Biochemist: The target is a bacterial DUF559 domain-containing protein: MSRADSDEYYVLDLCDAVIGAPGVRQARFDWLRGDPSAKRPRGSTLPVDGYWPDLGLVVEFQEEQHSEAVELFDRRQTVSGVDRGQQRRIYDARKRALILERGLRLVVIEKAAFTVRSRRIVRDRTRDIAVVREHLGLG

The starting minibinder is: MSLEERATRALMRLQRENFVKHYKFLEKLYKNPEFMRALKKGREKGESFNEAARIFFEIMDEVLQ

This is the structural model for those sequences.
């Protein structure tokens, strides 16, 4: 399945329609970087799902996620599995905090905010536009 | 409500309401050596997660103040 057919791009396309302007997909900012490495002393830029510059708006689409607390207190998780999950969660949280510190708006739209069947959004444009309008504060 | 359900709801609520505090919480939690030690006991020695959960919610309360 191509990225253009994904639930992420469907929701970002709805954002375009609600806003009345196309957002930049996978936008990158010089100030938004991952941790430094030997090959990348300043770290690599981290993309955001959608960016609308005239509004100063970043939209992130959140796929289904397992409960982080359930994974944390689960005896079946290995120590290294927990460590990797911990690192990912901290990096994701840091990314979001940096976006807000730069004075941008950040809206996270969860897949669970839509009607979901078999891990896919059951698409209904009228209903789904209403969900997006609410998240964007555009009523 | 189970320990897992309580922690899940608190963490999801924090994430939804305040991304900066969510980041601060995760940083404080995972850098806390008493929490990490309590968590390891539950995972490796079969001990209760009650101590880890207590520390989890204490840090949550600190961040929410």

Structural biologist: Every structure and binding effect we discuss is computed, not measured.

Biochemist: The first step is L39R. Binder L39 rests against target L72 and F73. Would the complex be more or less stable?

Structural biologist: About equally stable, by prediction, so the starting design remains the incumbent. Arginine trades that packing for a hydrogen bond to target Q86, perhaps an even exchange.

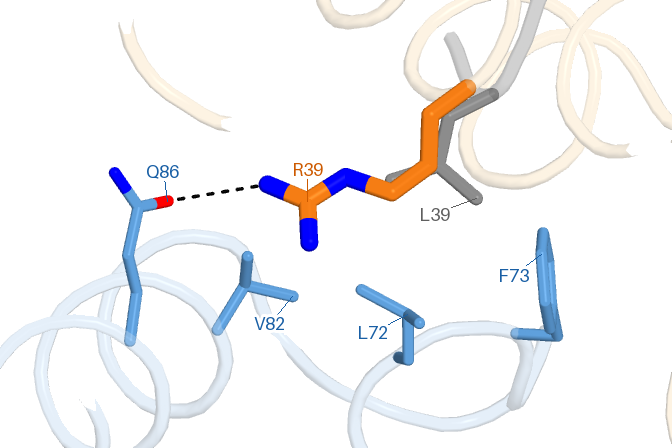
L39R, with the old side chain gray, the new one orange, and target L72, F73, V82 and Q86 blue. Here and below, any dashes link polar atoms that lie close in one sampled model; the description keeps to bonds found in a majority of the models.

Biochemist: Binder F35 touches target L72, and the backbone of binder G42 hydrogen-bonds to target R75. Is F35M+G42E stronger than the incumbent?

Structural biologist: No, it is predicted to be weaker. No reliable pose emerges, so contacts cannot explain the loss.

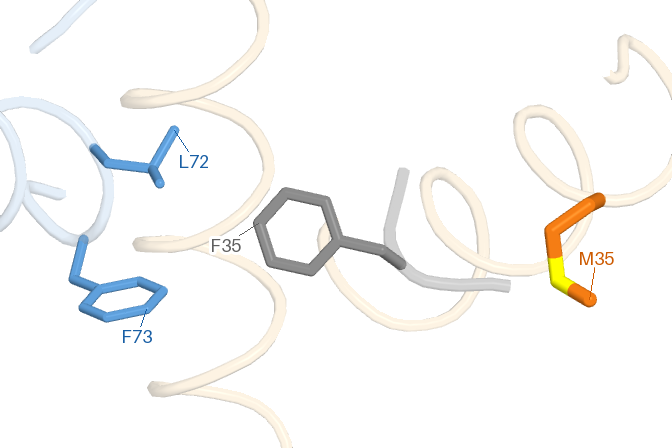
F35M laid onto the earlier pose, beside target L72 and F73.

Biochemist: Binder T8 grazes target S67, A69 and V70; binder Y30 contacts target L72, Q86 and I90 and hydrogen-bonds to R89. Does T8H+Y30E bind more poorly, as my colleague thinks?

Structural biologist: No, computed binding is comparable. Histidine meets target A69, glutamate keeps only I90, and binder F35 leaves target L72. The tyrosine may be dispensable, or the histidine may compensate.

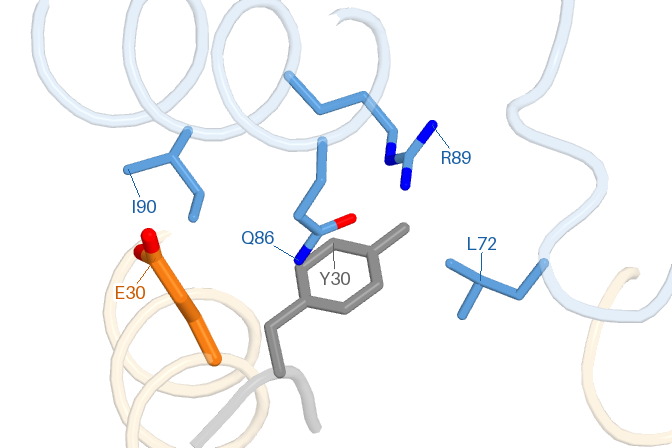
Y30E with target L72, Q86, R89 and I90.

Biochemist: Binder F19, in helix 2, lies against target R96, L100, L106 and V108; binder L39, in helix 3, against target L72 and F73. Is F19R+L39R bad news?

Structural biologist: No, predicted binding is far stronger, and this becomes the incumbent. The pose shifts. Binder R19 touches target L100 and hydrogen-bonds to the L106 backbone, while binder R39 touches target L72 and forms a salt bridge with D83. Arginine probably suits both sites because its long stem packs while its tip makes polar bonds. Since L39R alone changes little, F19R seems necessary for the gain, alone or in partnership.

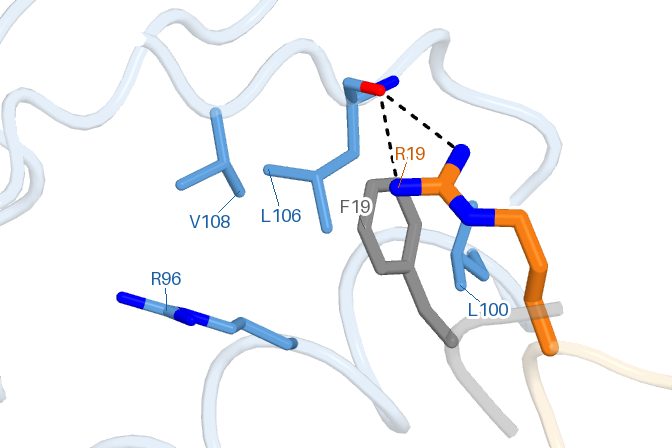
F19R with target R96, L100, L106 and V108.

Biochemist: Binder K24 forms a salt bridge with target E101, and the backbone of binder G46 hydrogen-bonds to target R75. Which way does affinity move with K24M+G46E?

Structural biologist: Predicted affinity stays put, as does the incumbent. Methionine hardly reaches target E101, while the loop's new glutamate pairs with target R75. One salt bridge may offset the other.

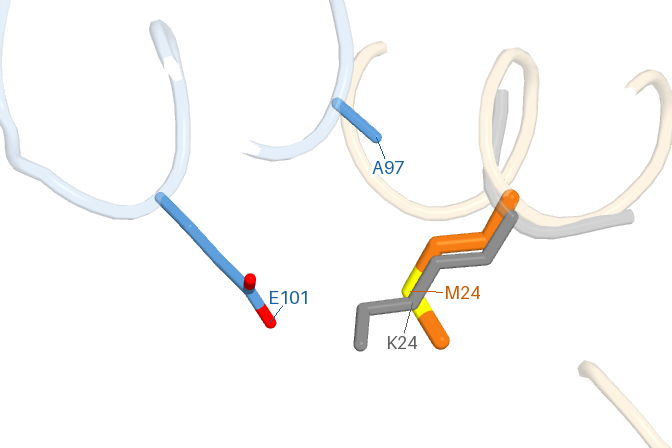
K24M beside target A97 and E101.

Biochemist: Binder R43, in helix 3, hydrogen-bonds to the backbone of target E71 and D74. Would R43L make the complex more or less stable?

Structural biologist: More stable in the model, so R43L joins the incumbent. Leucine settles against target R75, Q77, T78 and V79. Binder R39 now bonds to the target backbone at E71 and L72, and binder T8 at A69. Leucine plausibly supplies nonpolar packing while the nearby arginine takes over backbone bonding.

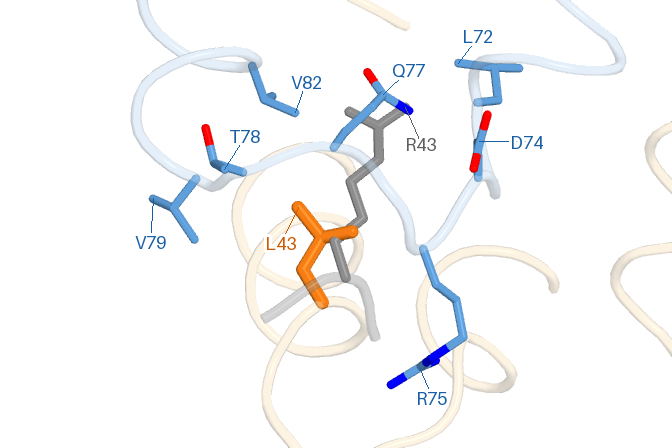
R43L among target residues including R75, Q77, T78 and V79.

Biochemist: Binder V20 touches target L100 and E101; binder F49, in a loop, touches target F73 and R75. Is V20I+F49Y stronger than the incumbent?

Structural biologist: No, far weaker by prediction, without a dependable pose. Both replacements add bulk, which might fit poorly, but neither can be singled out.

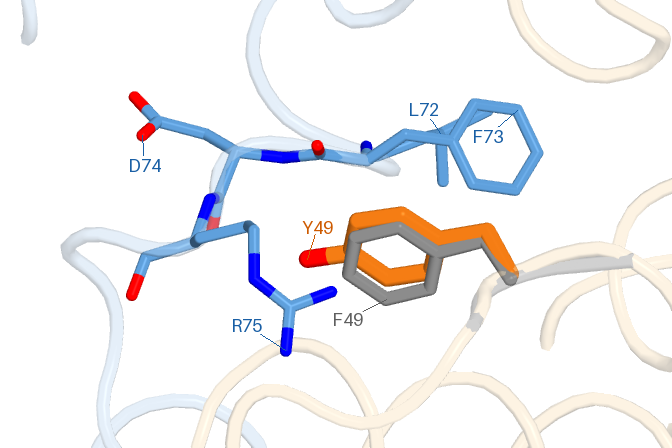
F49Y laid onto the earlier pose, with target L72, F73, D74 and R75.

Biochemist: Binder L26 contacts target E68, and binder F35 contacts target L72 and F73. My colleague expects L26H+F35I to bind more poorly. Is that so?

Structural biologist: Yes, computed binding is far poorer. Histidine only brushes target A93, isoleucine keeps L72 but loses F73, and binder helix 1 loses contacts with target E68 and A69. Reduced packing at either position could be responsible.

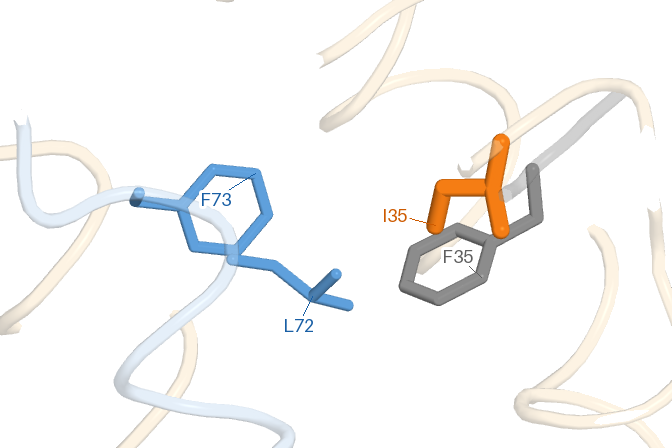
F35I beside target L72 and F73.

Biochemist: Binder A53, in helix 4, scarcely reaches target F73. Is A53I bad news?

Structural biologist: Neither good nor bad, by prediction, so it is not kept. Isoleucine and binder F56 gain contact with target F73 while binder A7 loses it, suggesting the packing is merely redistributed.

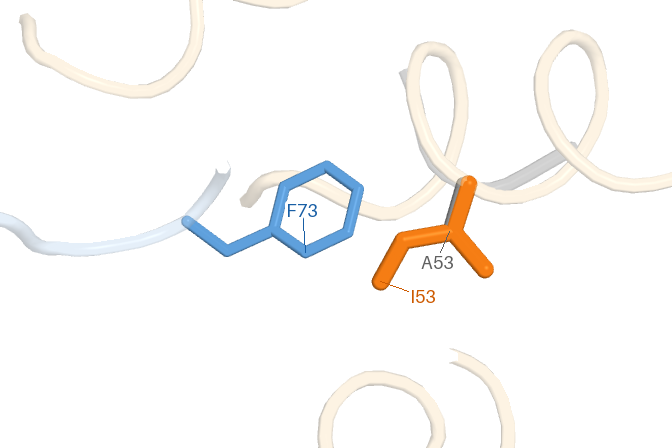
A53I beside target F73.

Biochemist: Binder M12 rests on target A69, and binder V20 on target L100 and E101. Where does affinity go with M12S+V20K?

Structural biologist: Essentially nowhere, in the model. Serine only skims target A69, lysine retains both of valine's partners, and binder R19 and K24 lose some packing. Lysine's hydrocarbon stem may stand in for valine.

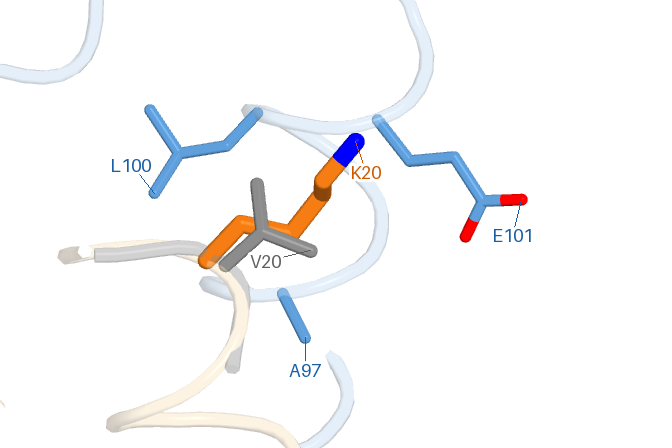
V20K with target A97, L100 and E101.

Biochemist: Binder E44, in a loop, only grazes target R75. Would E44A make the complex more or less stable?

Structural biologist: About equally stable, as computed. Alanine is similarly remote, so the position probably contributes little, although binder L11 loses contact with target E68.

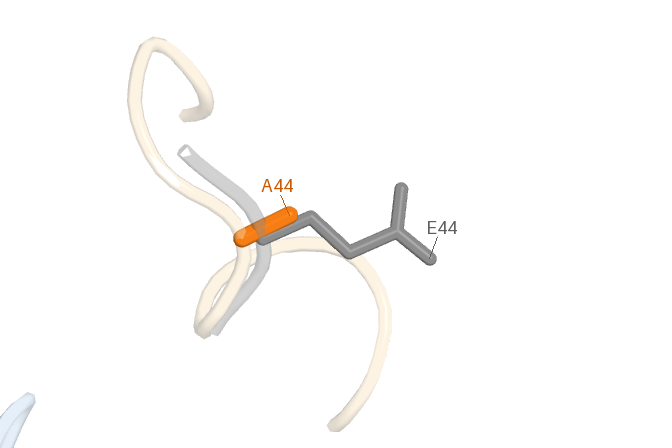
E44A, with no target residue close enough to draw.

Biochemist: Binder R19 touches target L100 and bonds to the L106 backbone; binder F35 touches target L72 and F73. Is R19V+F35V a stronger binder?

Structural biologist: No, it is predicted to be weaker. The valines keep only target L100 and L72, respectively, and binder R39 approaches the like-charged target R89. Valine has neither a hydrogen-bonding tip nor a ring's reach, and either loss could matter.

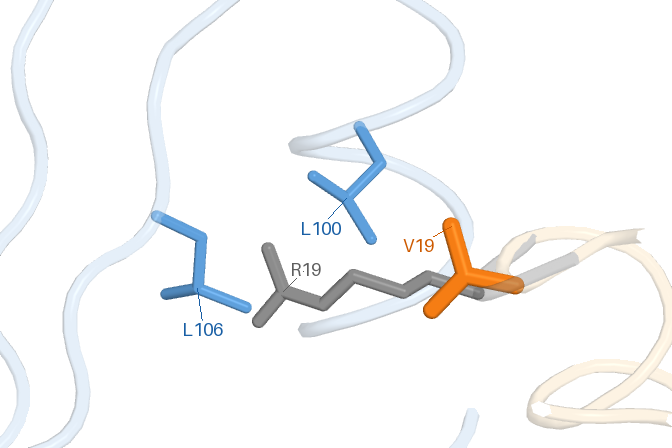
R19V beside target L100 and L106.

Biochemist: Binder Y23 lies across target A93, R96, A97 and L100. Binder R39 touches target L72 and V82 and hydrogen-bonds to Q77 and the E71 and L72 backbone. Is Y23R+R39K poorer, as my colleague suspects?

Structural biologist: Yes, far poorer by prediction, with no trustworthy pose. Losing the aromatic face or arginine's branched hydrogen-bond donor might explain it, but that is conjecture.

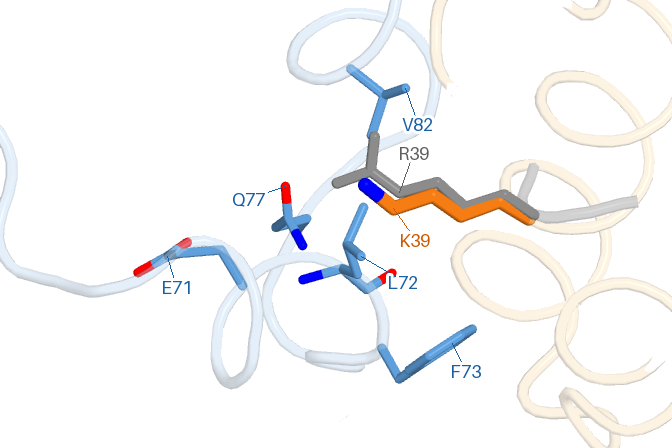
R39K laid onto the earlier pose, with target E71, L72, F73, Q77 and V82.

Biochemist: Binder A7 touches target F73, and the backbone of binder E47 hydrogen-bonds to target R75. Is A7F+E47W bad news?

Structural biologist: Yes, modelled binding weakens. Phenylalanine still meets target F73, tryptophan finds no lasting contact, and helix 1 loses contacts with target E68 and A69. Either large ring may disturb the fit.

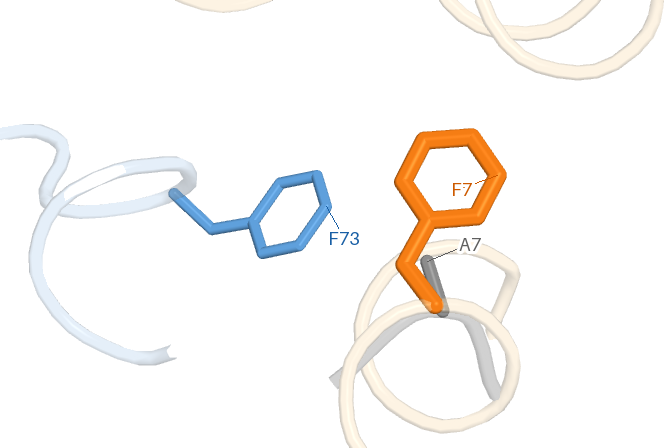
A7F beside target F73.

Biochemist: Binder T8 sits against target A69 and hydrogen-bonds to its backbone. Which direction does affinity take with T8M?

Structural biologist: Predicted affinity holds about level, so threonine stays. Methionine keeps the packing without the hydrogen bond, suggesting that bond is dispensable.

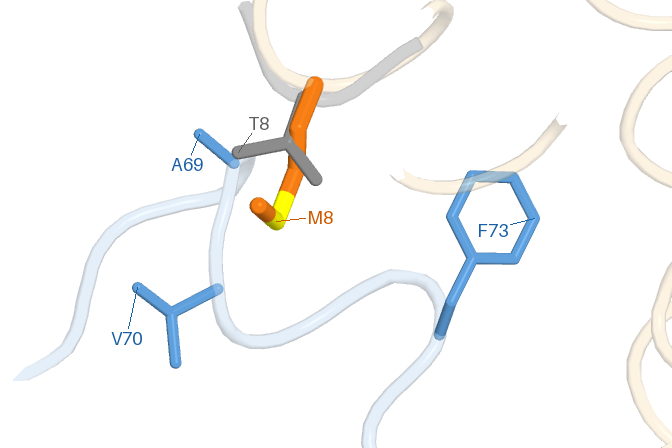
T8M with target A69, V70 and F73.

Biochemist: Binder Y23 covers target A93, R96, A97 and L100, and binder F49 meets target F73 and R75. Would Y23N+F49Y leave the complex more or less stable?

Structural biologist: Far less stable in the model, with a shifted pose. Asparagine touches target V107 and bonds to the V108 backbone, while the new tyrosine keeps phenylalanine's partners. Binder R19 ends up near target R96, another positive charge. Lost aromatic packing on the target helix is a plausible cause, but F49Y appears in another large loss too.

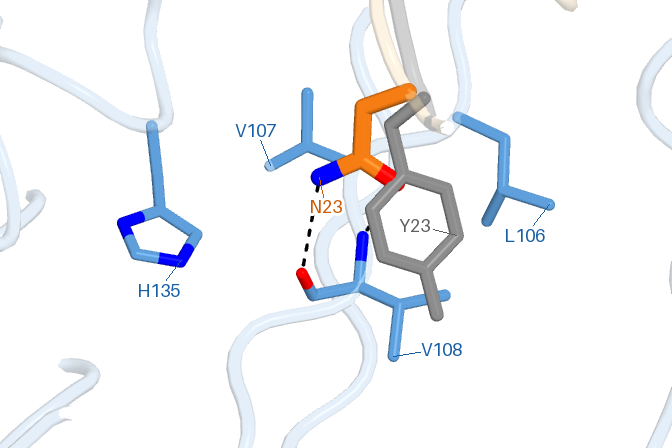
Y23N, with the old binder laid onto the new pose, near target L106, V107, V108 and H135.

Biochemist: Binder E4 contacts target F73, and binder S48 just brushes target R75. Is E4W+S48W stronger than the incumbent?

Structural biologist: No, computed binding is weaker. The tryptophans lie against those same partners, but binder T8 and G42 lose hydrogen bonds and binder F35 leaves target F73. The added bulk may displace existing contacts.

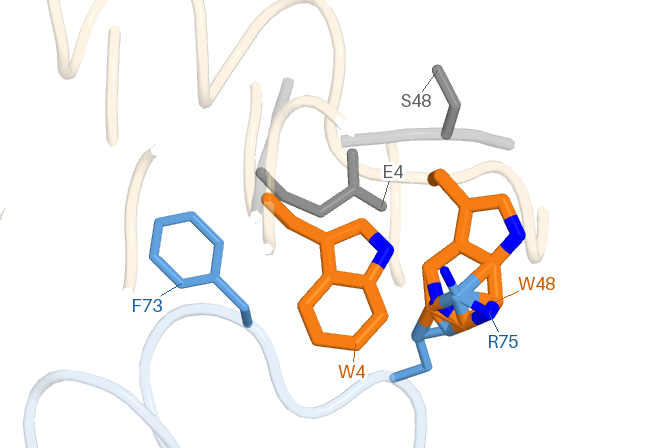
S48W and E4W with target F73 and R75.

Biochemist: Binder Y30 touches target E68, L72, R89 and I90, and its backbone bonds to target Q86. Does Y30F bind more poorly, as my colleague believes?

Structural biologist: No, predicted binding is comparable, and the incumbent stands. Phenylalanine keeps everything except target E68, so the hydroxyl seems to add little.

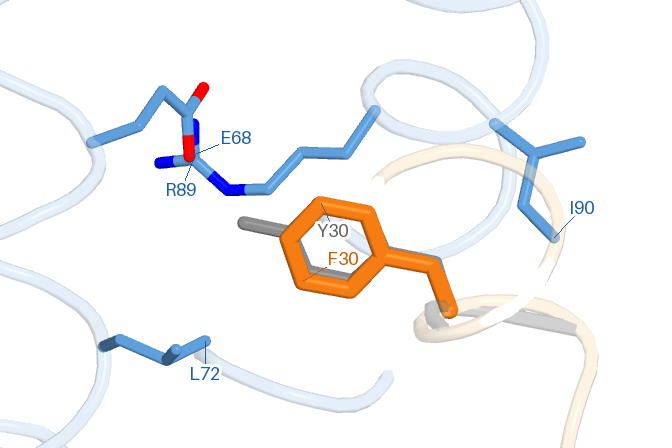
Y30F with target E68, L72, R89 and I90.

Biochemist: Binder K40 rests on target V79 and V82 and forms a salt bridge with D83; binder F49 touches target F73 and R75. Is K40M+F49W bad news?

Structural biologist: Yes, expected binding is weaker. Methionine keeps the packing but loses the bridge, tryptophan adds target D74, and binder L43 moves off target T78 and V79. The lost charge pair, the larger ring or both could be responsible.

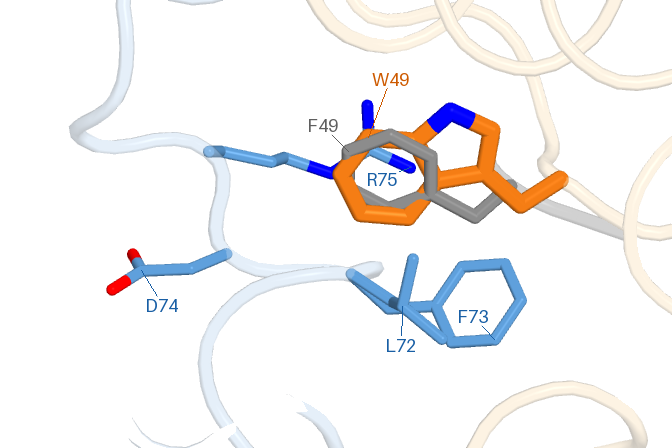
F49W with target L72, F73, D74 and R75.

Biochemist: Which design is best overall?

Structural biologist: F19R+L39R+R43L, predicted to bind far better than the start, with a confidently modelled interface: MSLEERATRALMRLQRENRVKHYKFLEKLYKNPEFMRARKKGLEKGESFNEAARIFFEIMDEVLQ

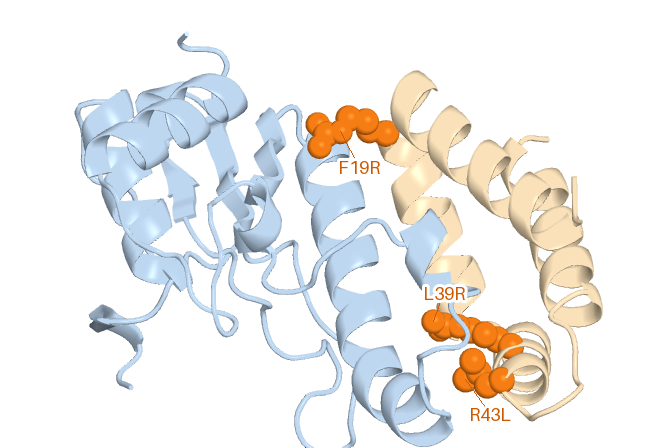
The final complex, with the target pale blue, the binder pale orange and the side chains that differ from the start as orange spheres.

Biochemist: What does this target want from a binder?

Structural biologist: The predictions favor nonpolar packing combined with hydrogen bonds to the target's exposed backbone. That means arginine at binder position 19, reaching target L106; arginine at 39, reaching target E71 and L72; and leucine at 43, against the target stretch from R75 to V79. Only the leucine shows a gain as a single replacement.

They also favor keeping binder Y23 on the target helix around A93 and A97, binder F35 and F49 around target F73, and perhaps binder K40 opposite target D83, although this evidence comes entirely from paired replacements. Binder positions 8, 12, 24, 30, 44, 46 and 53 tolerate the replacements tried, and position 20 accepts lysine.

The predictions discourage exchanging the aromatic side chains at binder 23, 35 and 49, or crowding target F73 and R75 with additional large rings. A new contact there can come at the expense of others across the interface.